User: The target is a lipoprotein from Gammaproteobacteria, possibly just one domain of it, and the binder is a 63-residue minibinder.

Target: MRPLTRLVPLALLLLAGCAGPLPQPDPQMAWVELRSAPANTLLAERLDGERLSDGRYFQVTPGRHVLEVRFQYELYGGSGGGGGGFGEPVQINCYQQVVYDGFEAGRRYRLEVRPQLRRALALLSDERGEVVARSNFQTSRCPPY

Starting binder: GPPPLSPAEKRAREDRLLLEAFAAYRELDALEARGVPESSAPSRYYTSQLERIDRELEALDAQ

This is the structural model for those sequences.
Amino acid sequence: MRPLTRLVPLALLLLAGCAGPLPQPDPQMAWVELRSAPANTLLAERLDGERLSDGRYFQVTPGRHVLEVRFQYELYGGSGGGGGGFGEPVQINCYQQVVYDGFEAGRRYRLEVRPQLRRALALLSDERGEVVARSNFQTSRCPPY
Amino acid sequence: GPPPLSPAEKRAREDRLLLEAFAAYRELDALEARGVPESSAPSRYYTSQLERIDRELEALDAQ
């Protein structure tokens, strides 16, 4: 007699699917919002090497930080890059770091990530839209490539 | 033949290509927001720029 056990995990998953509202920004910290196209997955993965439990944003103290995101997109085409069959999409998973040393308390920043053939391009901007940091390829890891 | 780029020249080229890619994405986003079809001449122009940037980044990576 085991059928009820499977239904309980499903019900818990549905309840846990409500992530709740974003926390209020701490005025003594900087807030980093994440932006990507709707078809992509973009998560705050690690801050200064430490894994994060809430991947929807970064919130950092003033000064220098290393932001690492996990970025997932699908690549379509007949070229077969990455071993997908003809016409089958290939899922690209990237871990991309952006480093900025000028985070200021009470400020909002935007980390925008876009796909570029088997890699991730990341741009960090301030409230005025000025670029303050960007990715470099030496910090990009996109298995299975 | 032309010599390979130095590490500093390669990084500078990659930076310019990165910024150009984001500019093209912003133009495509603006066209989409106005309801301009993807098959339109301006949409095709910026899509072709992203394809060129892909090729140039791949060529830099091969060095």

What is the site like?

Model: It is mostly strand, with the target's hydrophobic L121, L123 and F137 among polar E112, R114, Q116, R119 and R134. Two binder helices cover it, the first carrying F22 and Y25, the second D54 and L57. All structures and binding effects here come from computation, not measurement. Each mutant is compared with the template, the best design so far.

User: Does L57M compromise binding relative to the starting design?

Model: No, it is a predicted improvement and becomes the template. On the second helix, methionine rests against the target's Q116 and F137, as leucine does, while the binder's D54 stops packing against Q116. A flexible chain may fit better, but the contacts don't explain the gain.

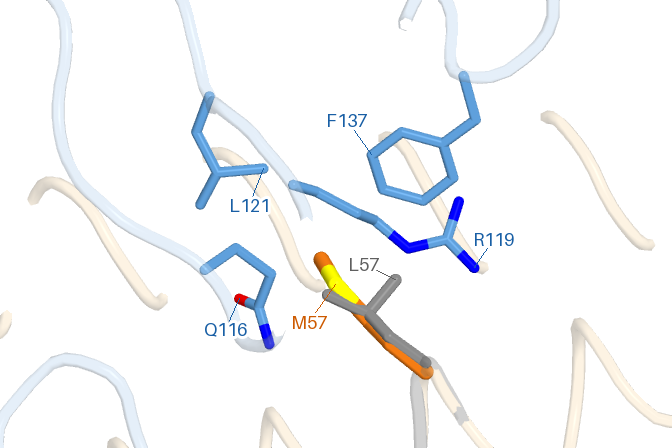
L57M near the target's Q116 and F137, with the old side chain gray, the new one orange and target residues blue. Only one of the repeated predictions is pictured each time, with dashes for its possible hydrogen bonds; the text counts only contacts that most of the models share.

User: Would a mutant with D54Y, M57I and E58S bind weaker than the template, or stronger?

Model: Much weaker, by prediction, with no reliable binding pose. In the template, these second-helix residues hydrogen-bond to the target's Q116, pack against F137 and form a salt bridge with R118, respectively. Any of the three substitutions could be responsible.

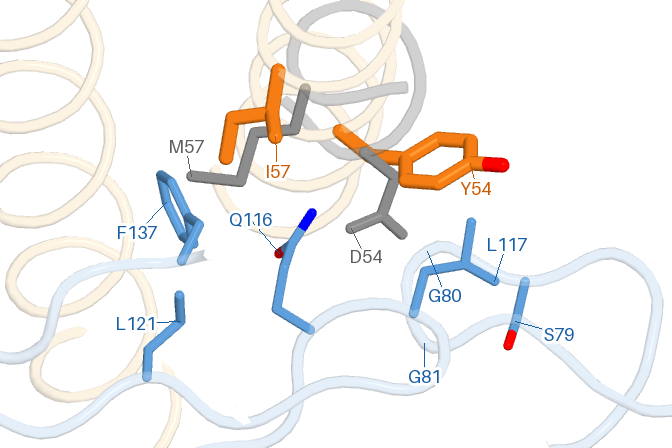
D54Y and M57I, with the target's Q116, L117 and F137.

User: Tell me whether D29E binds more tightly or more loosely.

Model: More loosely, the prediction says. On the first helix, D29 pairs with the target's R114 and lies near the like-charged E112. Glutamate keeps that salt bridge and adds one to R35, which looks favorable, so the contacts leave the decline unexplained.

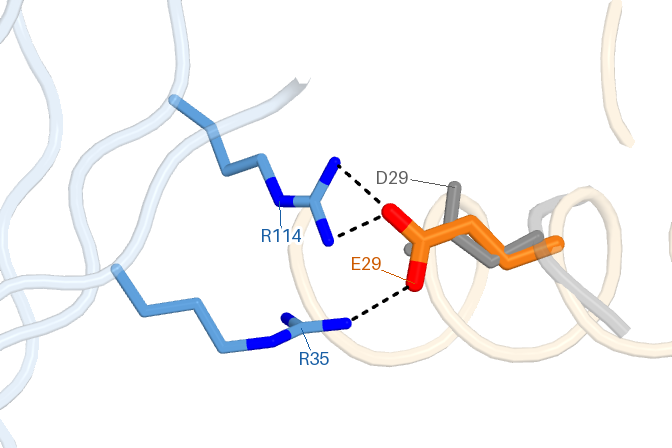
D29E, with the target's R35 and R114.

User: Does the mutant with L19T, M57D and D61Y bind more tightly?

Model: No, predicted binding is far weaker, and the binder cannot be placed with confidence. L19 only grazes the target's L123, but M57 lies against F137 and D61 pairs with R119. Putting charge beside an aromatic ring and removing a salt bridge are both plausible costs.

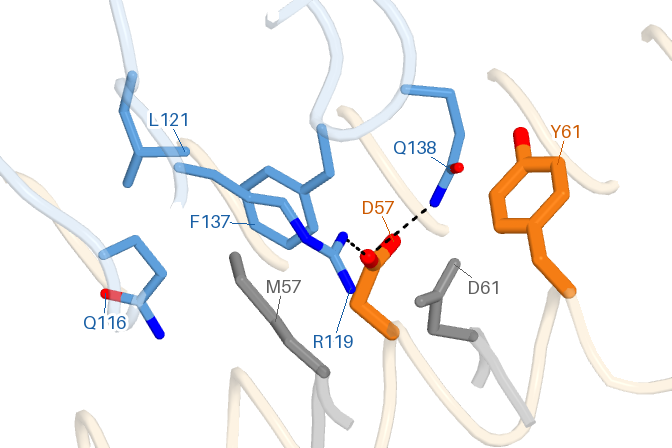
M57D and D61Y, with the target's Q116, R119 and F137.

User: True or false: D54Y alone would outperform the template.

Model: False, it is expected to underperform. Aspartate hydrogen-bonds to the target's Q116 and touches L117. Tyrosine packs against both, but its hydrogen bond goes to the P115 backbone. A compact polar partner for Q116 may be worth more than added bulk.

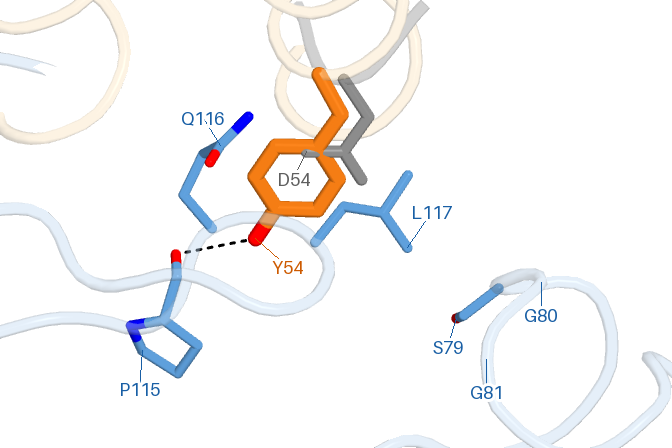
D54Y, with the target's P115, Q116 and L117.

User: Should I prioritize the combination of L18T, E38P and D54N?

Model: Yes, predicted binding rises, and this becomes the template. On the first helix, L18 packs against the target's L121 and R134, which threonine merely brushes. N54 keeps aspartate's contacts, and loop position 38 has no lasting contact either way. The binder's E14 gains packing with N136 and a hydrogen bond to the F137 backbone. This mutant alone can't apportion the credit.

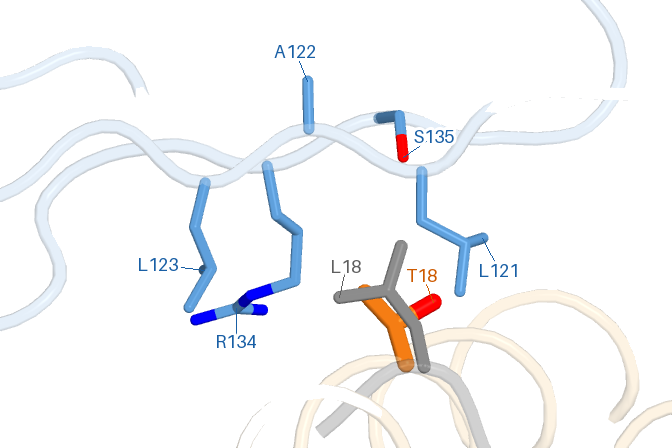
L18T, with the target's L121, A122 and R134.

User: Do E14D, A21E, R26K and D61F together compromise binding?

Model: Yes, severely in the prediction, which finds no convincing pose. A21 and R26, on the first helix, hardly reach the target. E14 grips N136 and F137, and D61 pairs with R119, so those two are natural suspects, though neither is isolated here.

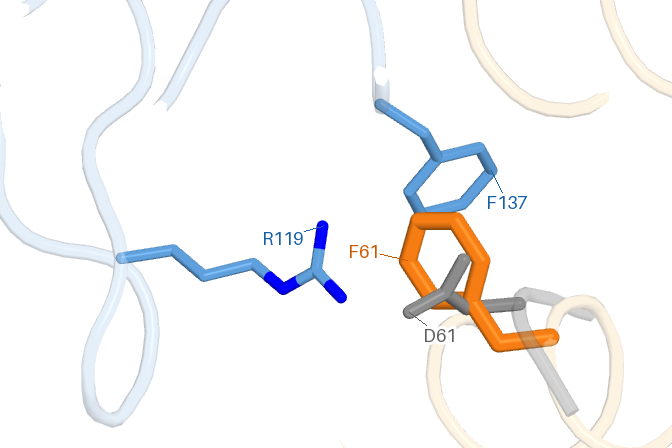
D61F laid onto the earlier design's pose, with the target's R119 and F137.

User: Would E14R, T18L, Y45F and N54D together bind weaker or stronger?

Model: Weaker, the modelling suggests. R14 loses the hydrogen bond to the target's F137 backbone and brings positive charge near R119, probably a repulsion. L18 packs against L121 and R134 again, D54 makes no hydrogen bond to Q116, and position 45 stays out of steady contact. The binder's K10 and L60 also come off F137. The blame can't be divided.

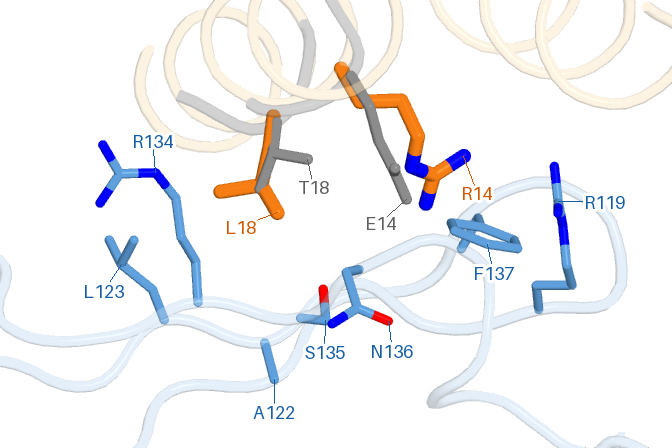
E14R and T18L, with the target's R119, R134 and F137.

User: Does F22I bind more tightly or more loosely?

Model: Far more loosely, as computed, with no dependable pose. On the first helix, F22 lies across the target's L121, A122 and L123 and against E112 and R114. Isoleucine is hydrophobic too, but probably cannot cover that patch as a broad, flat ring does.

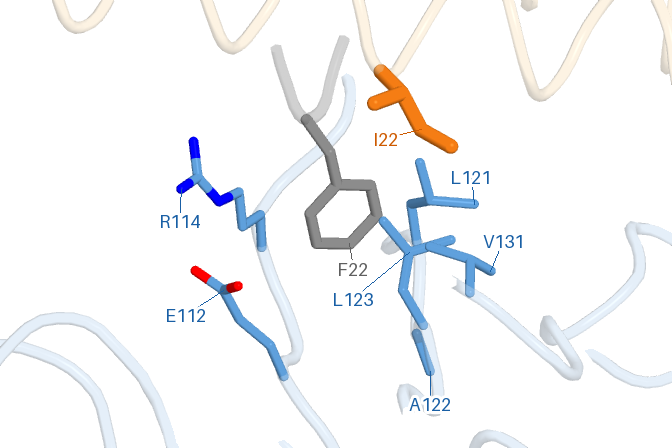
F22I, with the target's E112, R114, L121 and L123.

User: Does Y25L bind more tightly than the template?

Model: No, modelled binding is much weaker. One helical turn from F22, Y25 leans on the target's R114 and hydrogen-bonds to the P115 backbone. Leucine keeps the R114 contact but has no hydroxyl for that bond. The binder's E14 also loses its hold on N136 and the F137 backbone, suggesting a wider shift.

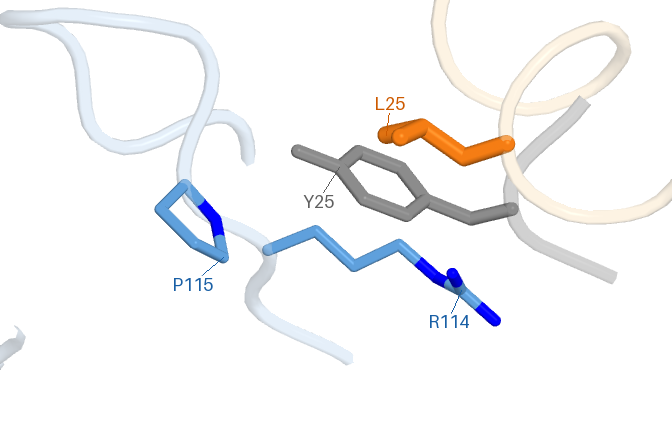
Y25L, with the target's R114 and P115.

User: True or false: E14D alone would outperform the template.

Model: False, it is predicted to fall short. Aspartate keeps glutamate's contacts with the target's N136 and F137 and adds a salt bridge to R119. However, the binder's M57 leaves Q116 and F137, and L60 also leaves F137. The shorter side chain may keep its bonds at the expense of the second helix's packing.

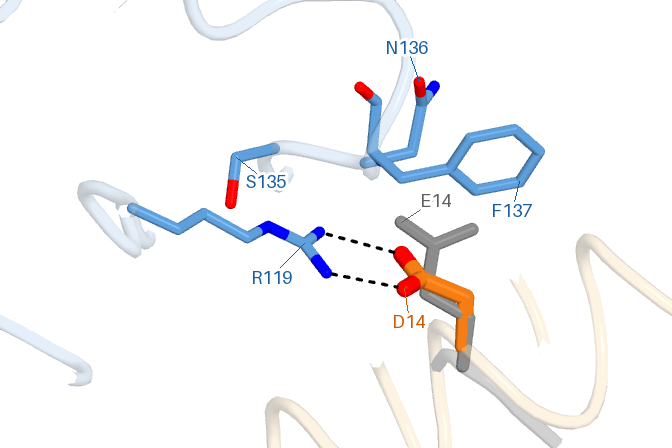
E14D, with the target's R119, N136 and F137.

User: Should I prioritize Y25W?

Model: No, predicted binding falls sharply. Tryptophan packs against the target's R114 and P115 but lacks tyrosine's hydrogen bond to the P115 backbone. Leucine loses the same bond, so tyrosine's hydroxyl seems to supply something that neither hydrophobicity nor a larger ring replaces.

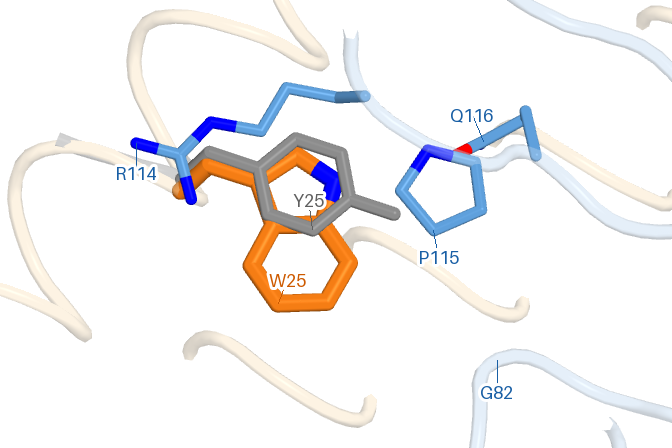
Y25W, with the target's R114 and P115.

User: Do R11L, D29N and D61F together compromise binding?

Model: Yes, the predicted loss is large, and the binder's placement becomes uncertain. In the template, first-helix R11 touches the target's N136, while D29 and D61 pair with R114 and R119. Removing both negative charges from an arginine-rich site is a plausible cause, though no substitution is separated out.

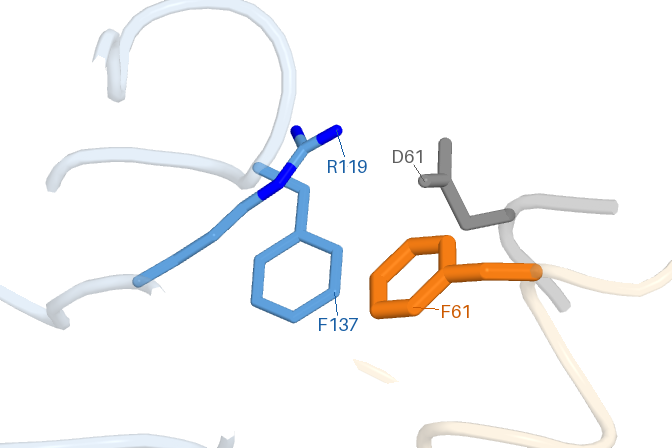
D61F, with the target's R119 and F137.

User: Would T18L alone bind weaker or stronger?

Model: Weaker, according to the prediction. Leucine packs against the target's L121, R134 and F137, where threonine makes only glancing contacts. Yet the binder's E14 loses N136 and its hydrogen bond to the F137 backbone. A smaller residue at 18 may let E14 settle in, which suggests L18T contributes to the earlier gain.

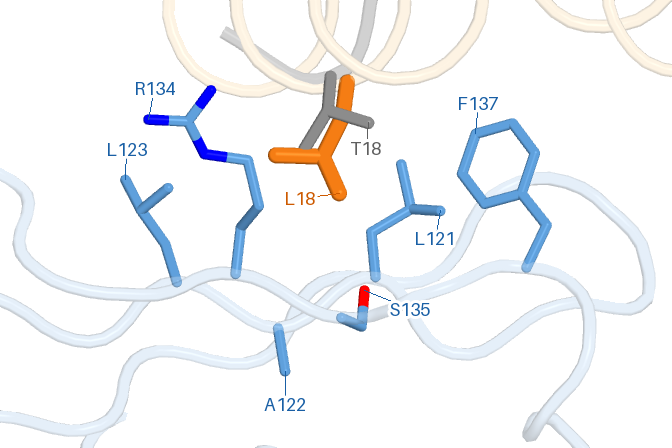
T18L, with the target's L121, R134 and F137.

User: Is L60E a tighter or a looser binder?

Model: Much looser, in the computed comparison. Near the end of the second helix, L60 rests on the target's F137. Glutamate scarcely reaches the ring, and the binder's K10 and D61 lose contact with it too. This spot appears to need a nonpolar side chain.

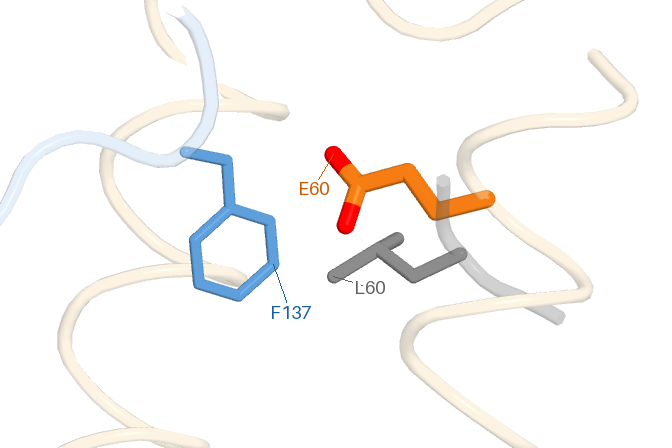
L60E, with the target's F137.

User: Does F22N bind more tightly than the template?

Model: No, it is expected to bind far more weakly, and no credible pose emerges. Asparagine is small and polar, so it presumably cannot replace the ring's broad contact with the target's L121, A122 and L123.

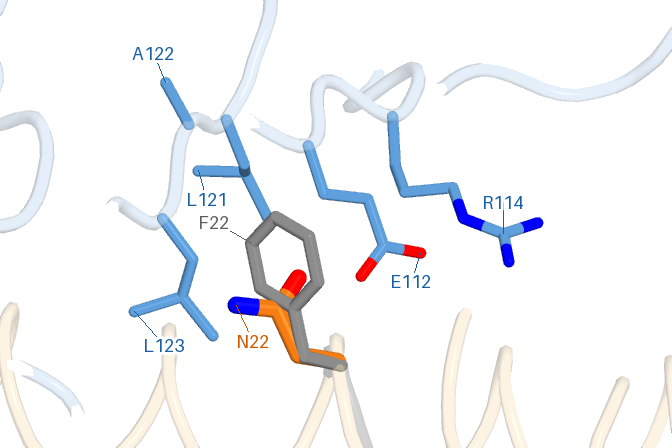
F22N laid onto the earlier design's pose, with the target's L121, A122 and L123.

User: True or false: A21L would outperform the template.

Model: True, it is predicted to do better and becomes the template. Alanine just skims the target's L121, whereas leucine reaches Q116. The binder's Y25 gains packing with P115, M57 with L121, and E58 forms a salt bridge with R119, though K10 leaves F137. Leucine probably fills spare room and helps seat both helices.

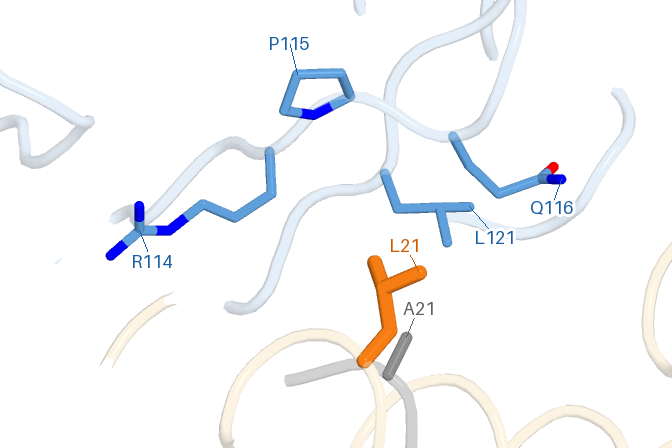
A21L, with the target's P115, Q116 and L121.

User: Should I prioritize the mutant with P4I, R11E, R26W and M57L?

Model: Yes, computed binding rises, making it the template. R11 barely meets the target's R134, whereas E11 forms a salt bridge and a backbone hydrogen bond with it, and the binder's E14 now pairs with R134 too. W26 trades arginine's salt bridge with E112 for a hydrogen bond, and packs against E112 and L123. L57 keeps Q116 and F137 but drops L121, and loop position 4 has no stable contact. Better charge matching and the added ring may both help, but neither is isolated.

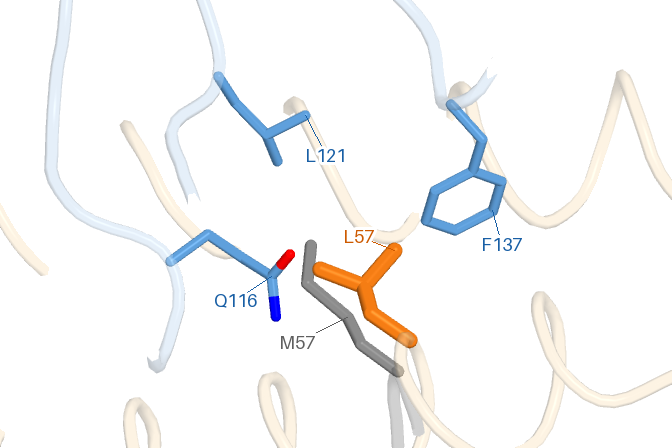
M57L, with the target's Q116, L121 and F137.

User: Does F22D compromise binding?

Model: Yes, the predicted drop is large, with no trustworthy pose. Aspartate would put a negative charge near the target's E112 and the L121 and L123 patch. Since isoleucine and asparagine also fare badly, losing the ring is probably the shared problem.

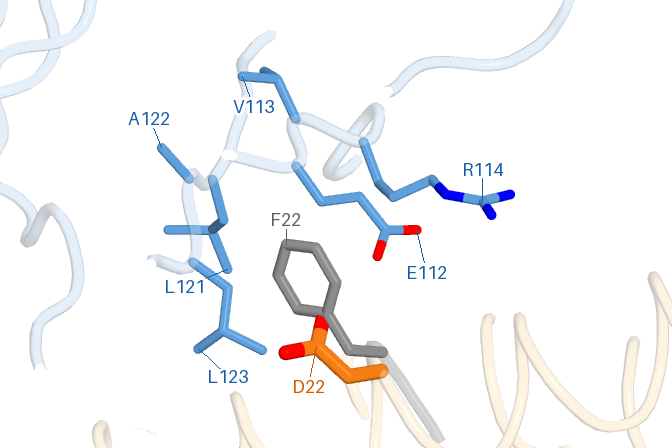
F22D laid onto the earlier design's pose, with the target's E112, L121 and L123.

User: Which design is best overall?

Model: The one carrying P4I, R11E, L18T, A21L, R26W, E38P and D54N, with position 57 back to leucine. Its modelled interface is confident, and it is predicted to bind far better than the start.

Its sequence: GPPILSPAEKEAREDRLTLELFAAYWELDALEARGVPPSSAPSRYYTSQLERINRELEALDAQ

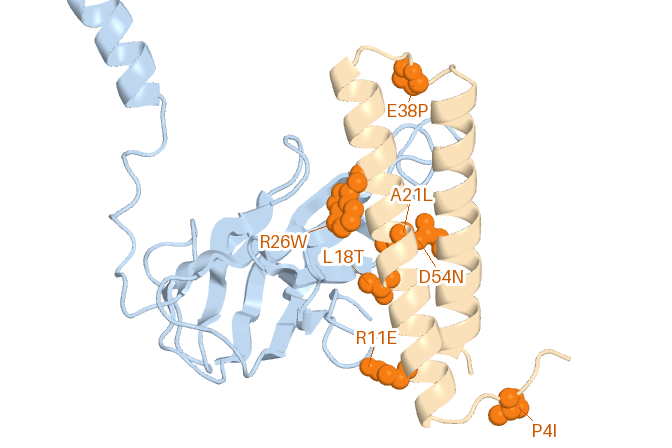
The final complex, with the target pale blue, the binder pale orange and side chains that differ from the start as orange spheres.

User: What does this target want from a binder?

Model: The predictions favor three anchors: F22 spread over the target's L121 to L123, Y25 hydrogen-bonded to the P115 backbone, and nonpolar L60 against F137. Around them, they prefer glutamate at 14 for N136 and F137, a small threonine at 18, leucine at 21 and a compact polar residue at 54 for Q116. Methionine or leucine suits 57.

Acidic residues at 11, 29 and 61 face the target's R134, R114 and R119, although the evidence for E11 and D61, like that for W26, comes only from combined substitutions. The predictions argue against replacing either aromatic anchor, putting glutamate at 60, adding bulk at 18 or 54, and swapping aspartate and glutamate at 14 or 29, even when the swap adds a salt bridge.